# Designing a nanobody against an ACT domain-containing protein

The target is an ACT domain-containing protein from Eubacteriales, and the sequence used may represent only one domain of it.

Target sequence: MIKQVSVFLENKKGRLSEALEILHKNDINLRSLTIAETTDYGILRLIPNKPEQAAEKLKEAGFVVNQTKVLAIEVNDSPGSMLTVIKGLSMSDIDIEYSYCCLPVHEHKVVIILKVSDSEKAIELLRQSSCAKLIEAEAFA

Starting nanobody (VHH): EVQLVESGGGLVQAGESLRLSCAASGSTSNIIEMGWYRQPPGKQREGVAAIIINGRTYYAESVKGRFAISKANAKNTVYLQMNSLRPEDTAVYYCKVHDLDNPYWGQGTQVTVSS

The site lies mainly on the target's β-strands, where hydrophobic F8, I43 and V65 mix with polar S6, R45, N66, E97, Y98 and K115. Loops contribute E10, D40, Y41 and V64. The nanobody meets this surface with its three binding loops, CDR1 to CDR3, numbered here sequentially along the chain.

All structures and binding outcomes below come from computation, not measurement. Each variant makes one change to the running best, initially the starting design, and is compared with it.

## E to F at position 33

This CDR1 change is predicted to be deleterious. The original glutamate hydrogen-bonds to target Y41, a bond that phenylalanine's side chain cannot make. The variant cannot be placed reliably on the target, so blaming the lost bond is only an inference.

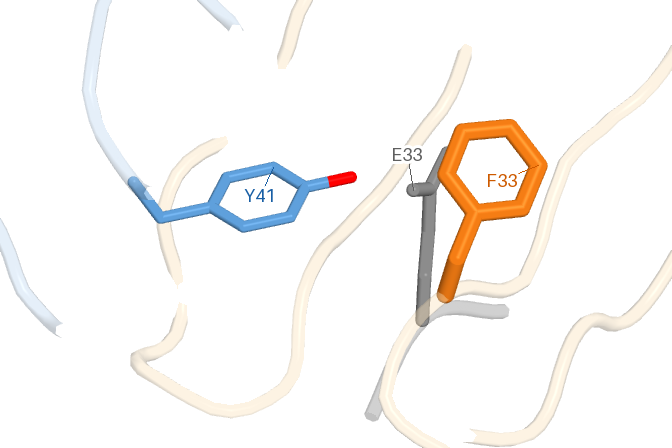
E to F at position 33 beside target Y41, with the old side chain gray, the new one orange and target residues blue. In every panel, a dashed line is a polar contact in that particular model; some don't hold up in repeat predictions, and the text doesn't count them.

## N to V at position 54

Valine at this CDR2 position is predicted to be neutral. Asparagine only grazes target E10, whereas valine rests against both E10 and F8. The extra contact brings no evident benefit, and asparagine stays.

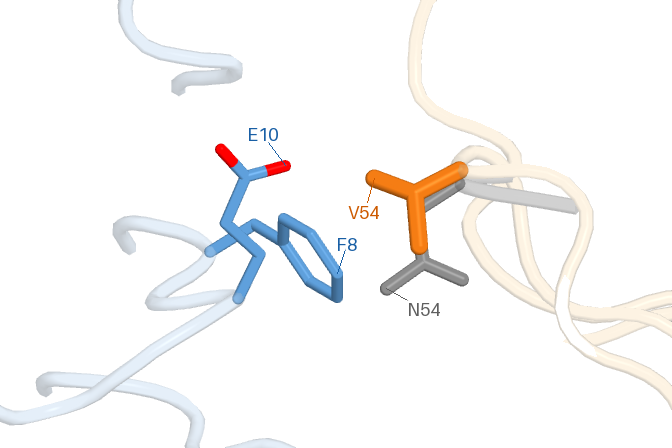
N to V at position 54, with target F8 and E10.

## L to P at position 100

Proline in CDR3 scores level with the running best. Leucine lies across target S6, F8, I43, V64, V65 and N66, while proline retains only I43, V64 and N66. CDR1 may compensate: binder N30 hydrogen-bonds to the backbone of target V65, and N30 and I32 both reach V64, though I32 leaves I43. Leucine is retained.

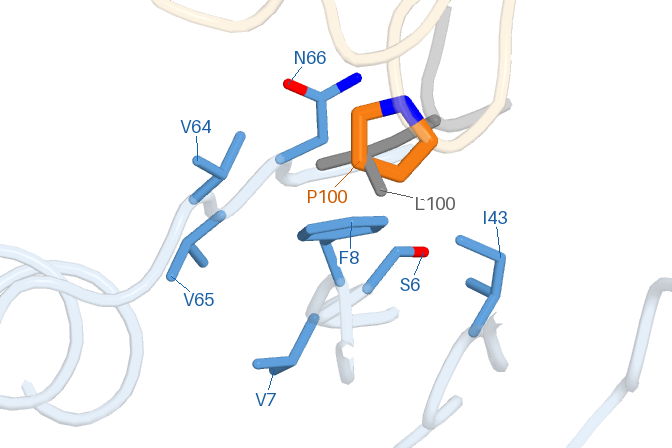
L to P at position 100, with target residues including F8, I43, V64 and N66.

## D to G at position 101

The modelled interface neither improves nor deteriorates. This CDR3 aspartate hydrogen-bonds to target S6 and N66 and touches T68, while glycine makes only glancing contact. Its neighbours appear to take over, with binder D99 bonding to N66 and the L100 backbone to S6. Aspartate stays.

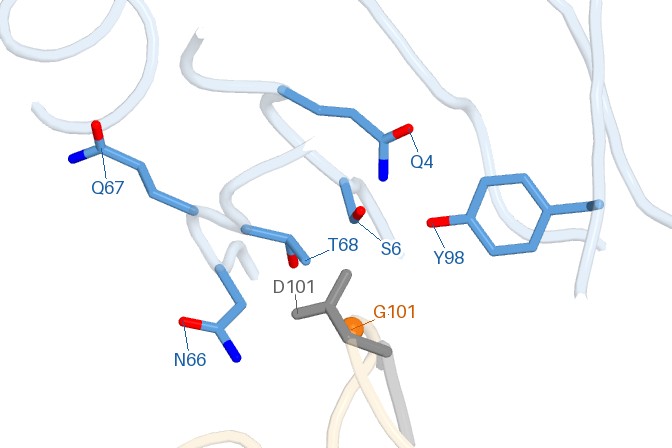
D to G at position 101, with target residues including S6, N66 and T68.

## D to K at position 101

With lysine here, the nanobody is less likely to bind, by the model. No dependable bound structure emerges. Since glycine is tolerated, losing aspartate's bonds to target S6 and N66 is an insufficient explanation. A long, positive side chain may fit poorly in a site that includes target R45 and K115.

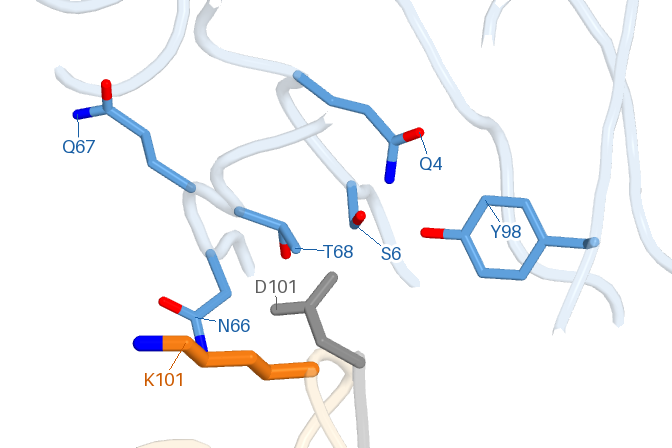
D to K at position 101, with target residues including S6, N66 and Y98.

## I to V at position 53

Shortening this CDR2 side chain is computed to make little difference. Both residues sit against target F8, so isoleucine's extra carbon seems dispensable. The running best is unchanged.

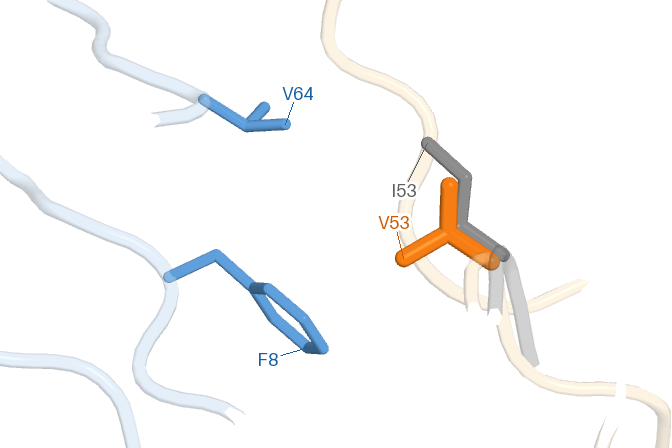
I to V at position 53, with target F8 and V64.

## N to R at position 54

Arginine scores about the same as asparagine. It turns a faint contact with target E10 into a salt bridge and hydrogen-bonds to the G62 backbone. It also approaches the positive K12 and R15 of the target, whose repulsion may cancel the gain. The change is not adopted.

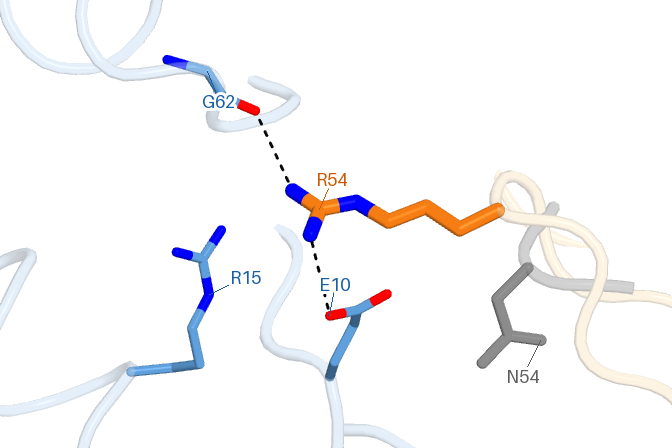
N to R at position 54, with target E10, R15 and G62.

## I to V at position 32

The prediction for this CDR1 change is neutral. Isoleucine touches target F8, Y41 and I43, and the shorter valine reaches only F8. Those other contacts apparently matter little on their own. Isoleucine remains.

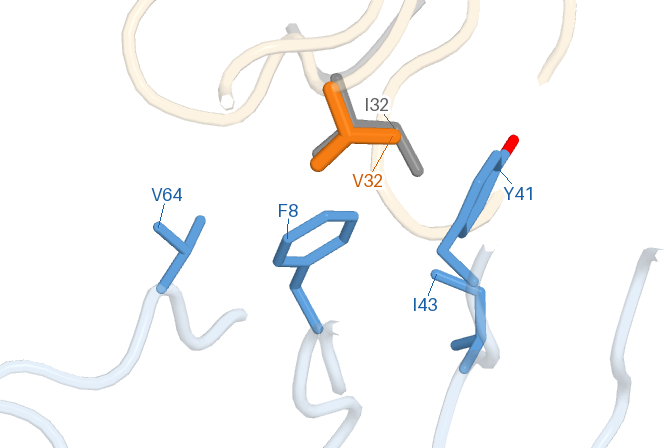
I to V at position 32, with target residues including F8, Y41 and I43.

## Y to F at position 58

Removing this CDR2 hydroxyl has no clear effect on predicted binding. Tyrosine lies against target T39 and D40 and hydrogen-bonds to D40, while phenylalanine merely touches D40. The bond seems to contribute little, and the running best stands.

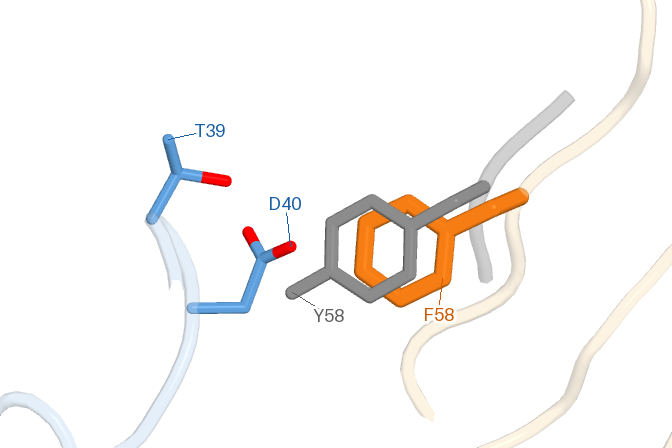
Y to F at position 58, with target T39 and D40.

## L to D at position 100

Aspartate is computed to be unfavorable. Leucine covers a partly hydrophobic patch that includes target F8, I43 and V65, and the variant yields no trustworthy pose. A plausible cause is the cost of stripping water from a charged group to place it against nonpolar side chains.

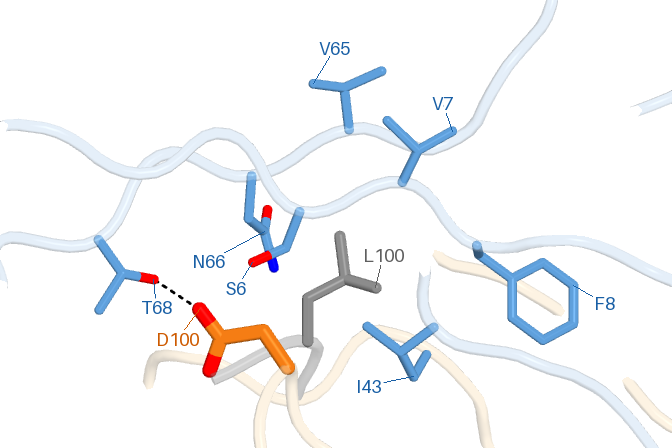
L to D at position 100, with target residues including F8, I43 and V65.

## Y to W at position 58

Tryptophan scores on a par with the running best. It makes no consistent contact with the target, giving up tyrosine's hold on T39 and D40. As with phenylalanine, this suggests that tyrosine's contacts add little. The starting design remains the running best.

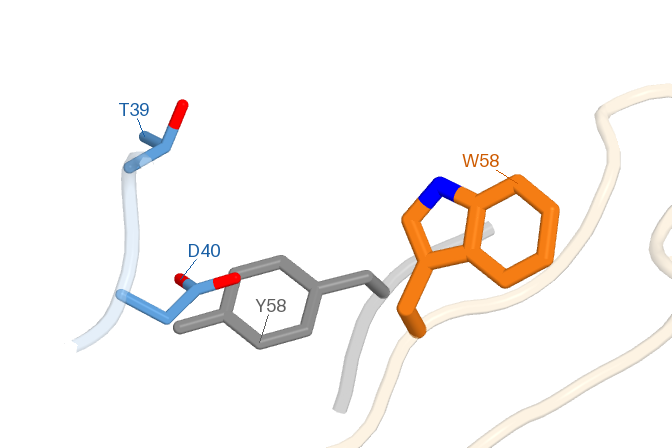
Y to W at position 58, with target T39 and D40.

## N to K at position 102

This CDR3 change is predicted to be beneficial. Asparagine hardly reaches target K115, whereas lysine lies against target E97 and forms a salt bridge with it. The interface also adjusts: the backbones of binder L100 and D101 hydrogen-bond to target R45, and binder E33 settles against Y41. Meanwhile, Y58 loses its bond to target D40, D101 its bond to S6, and L100 its contact with V64.

The new charge pair is a likely source of the gain, although the rearrangement may contribute. This variant becomes the running best.

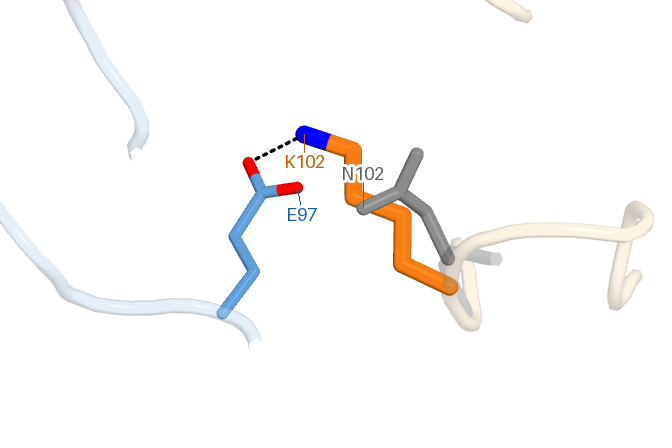
N to K at position 102 beside target E97, with the old binder overlaid on the new pose.

## Y to K at position 58

The modelled interface improves. Tyrosine by now only touches target D40, and lysine keeps that contact while adding a salt bridge. Binder I52 also comes against D40, and R56 pairs with it as in the starting design. Opposite charge appears to offer this acidic loop something that the aromatic residues do not. K58 joins K102 in the running best.

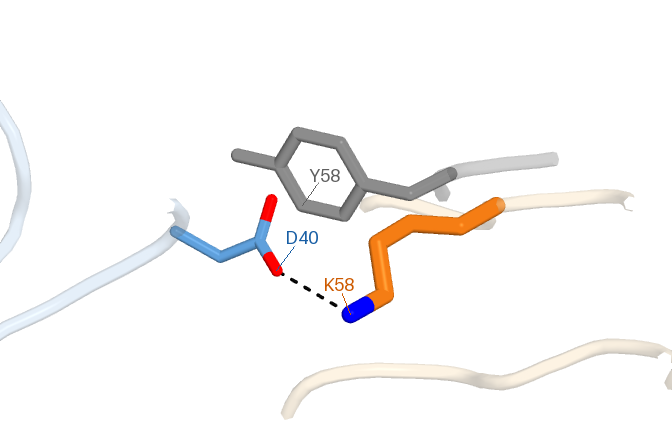
Y to K at position 58, with target D40.

## L to I at position 100

Isoleucine scores below the running best. It keeps target S6 and I43 but loses leucine's contacts with F8, V65 and N66 and the backbone bond to R45. Binder I52 also leaves D40. Branching next to the backbone may give isoleucine the wrong shape, despite its identical size. Proline also sheds contacts, but in an earlier background and with compensating ones from CDR1. Leucine stays.

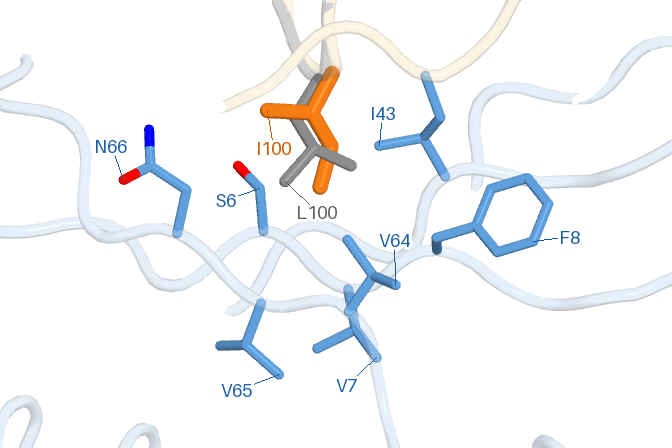
L to I at position 100, with target residues including S6, F8, I43 and V65.

## D to E at position 101

Lengthening the acid is predicted to be neutral. In the running best, aspartate hydrogen-bonds to target T68 and Y98, and through its backbone to R45. Glutamate keeps T68 and Y98 and gains a bond to S6, but loses R45. The exchange looks even, and aspartate is retained.

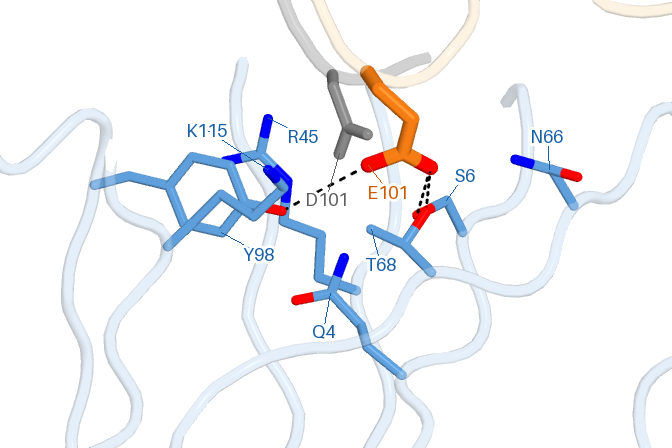
D to E at position 101, with target residues including S6, R45, T68 and Y98.

## R to K at position 56

By the model, this CDR2 variant is about as likely to bind as the running best. Both residues form a salt bridge with target D40, so either positive group seems adequate. Binder K102 loses its bridge to E97 without an evident penalty, a caution against crediting any one modelled contact too firmly. Arginine stays.

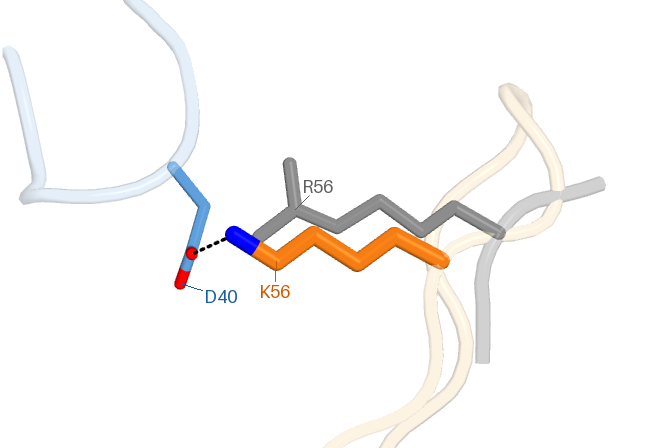
R to K at position 56, with target D40.

## L to F at position 100

Phenylalanine is computed to be favorable. It preserves leucine's contacts with target S6, F8, V65 and N66 and the backbone bond to R45, and trades I43 for V7 and V64. Binder N54 now reaches F8, while D101 loses its backbone bond to R45. The broad, flat ring probably covers these strands more fully than the other residues tried here. F100 enters the running best.

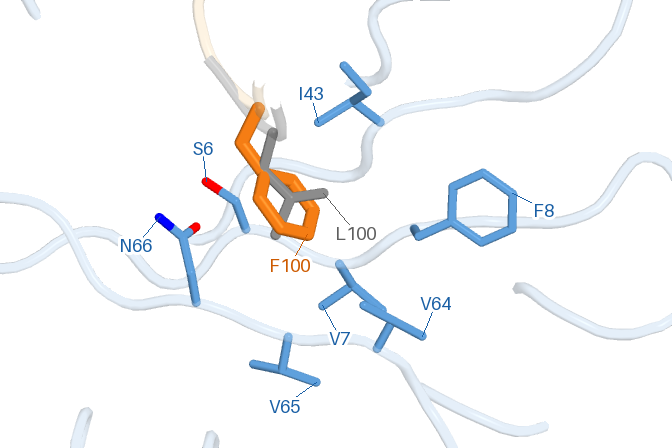
L to F at position 100, with target residues including V7, F8, V64 and V65.

## K to D at position 102

Reversing this charge makes the modelled interface deteriorate. Lysine pairs with target E97, whereas aspartate puts a negative charge beside it. Aspartate does form a salt bridge with target K115, and binder N30 and I53 gain contacts with N66 and V64, respectively, but these apparently fail to compensate. Lysine is kept.

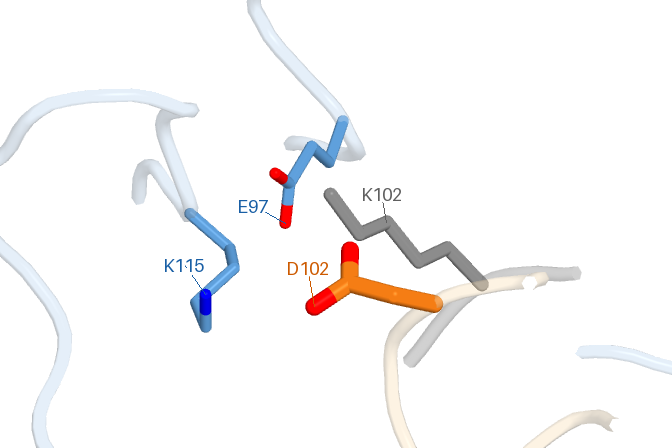
K to D at position 102, with target E97 and K115.

## The resulting design

The best design overall carries three changes: N to K at position 102, Y to K at position 58 and L to F at position 100. It scores far above the starting design in the model, although confidence in its predicted interface is only moderate.

Final sequence: EVQLVESGGGLVQAGESLRLSCAASGSTSNIIEMGWYRQPPGKQREGVAAIIINGRTKYAESVKGRFAISKANAKNTVYLQMNSLRPEDTAVYYCKVHDFDKPYWGQGTQVTVSS

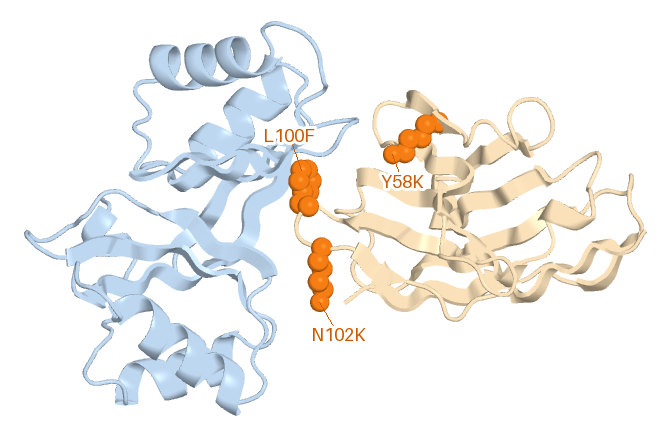
The whole final complex, with the target pale blue, the binder pale orange and side chains that differ from the start as orange spheres.

## What this target wants from a binder

The predictions favor a hydrophobic core supported by positive charges. Binder position 100 covers the strands around target F8 and V65, and phenylalanine does best there. Binder I32, I52 and I53 also gather on F8, with valine tolerated at 32 or 53. Lysine is favored at 58, facing target D40, and at 102, facing E97. Position 56 accepts arginine or lysine.

Among the polar positions, the predictions support keeping E33 for its bond to target Y41, though only one alternative is tested. Position 101 tolerates either acid or glycine, and neither valine nor arginine helps at 54.

The changes to avoid, by the model, are phenylalanine at 33, aspartate or isoleucine at 100, lysine at 101 and aspartate at 102. Positive charge appears most useful where it meets an acidic target residue without crowding basic ones.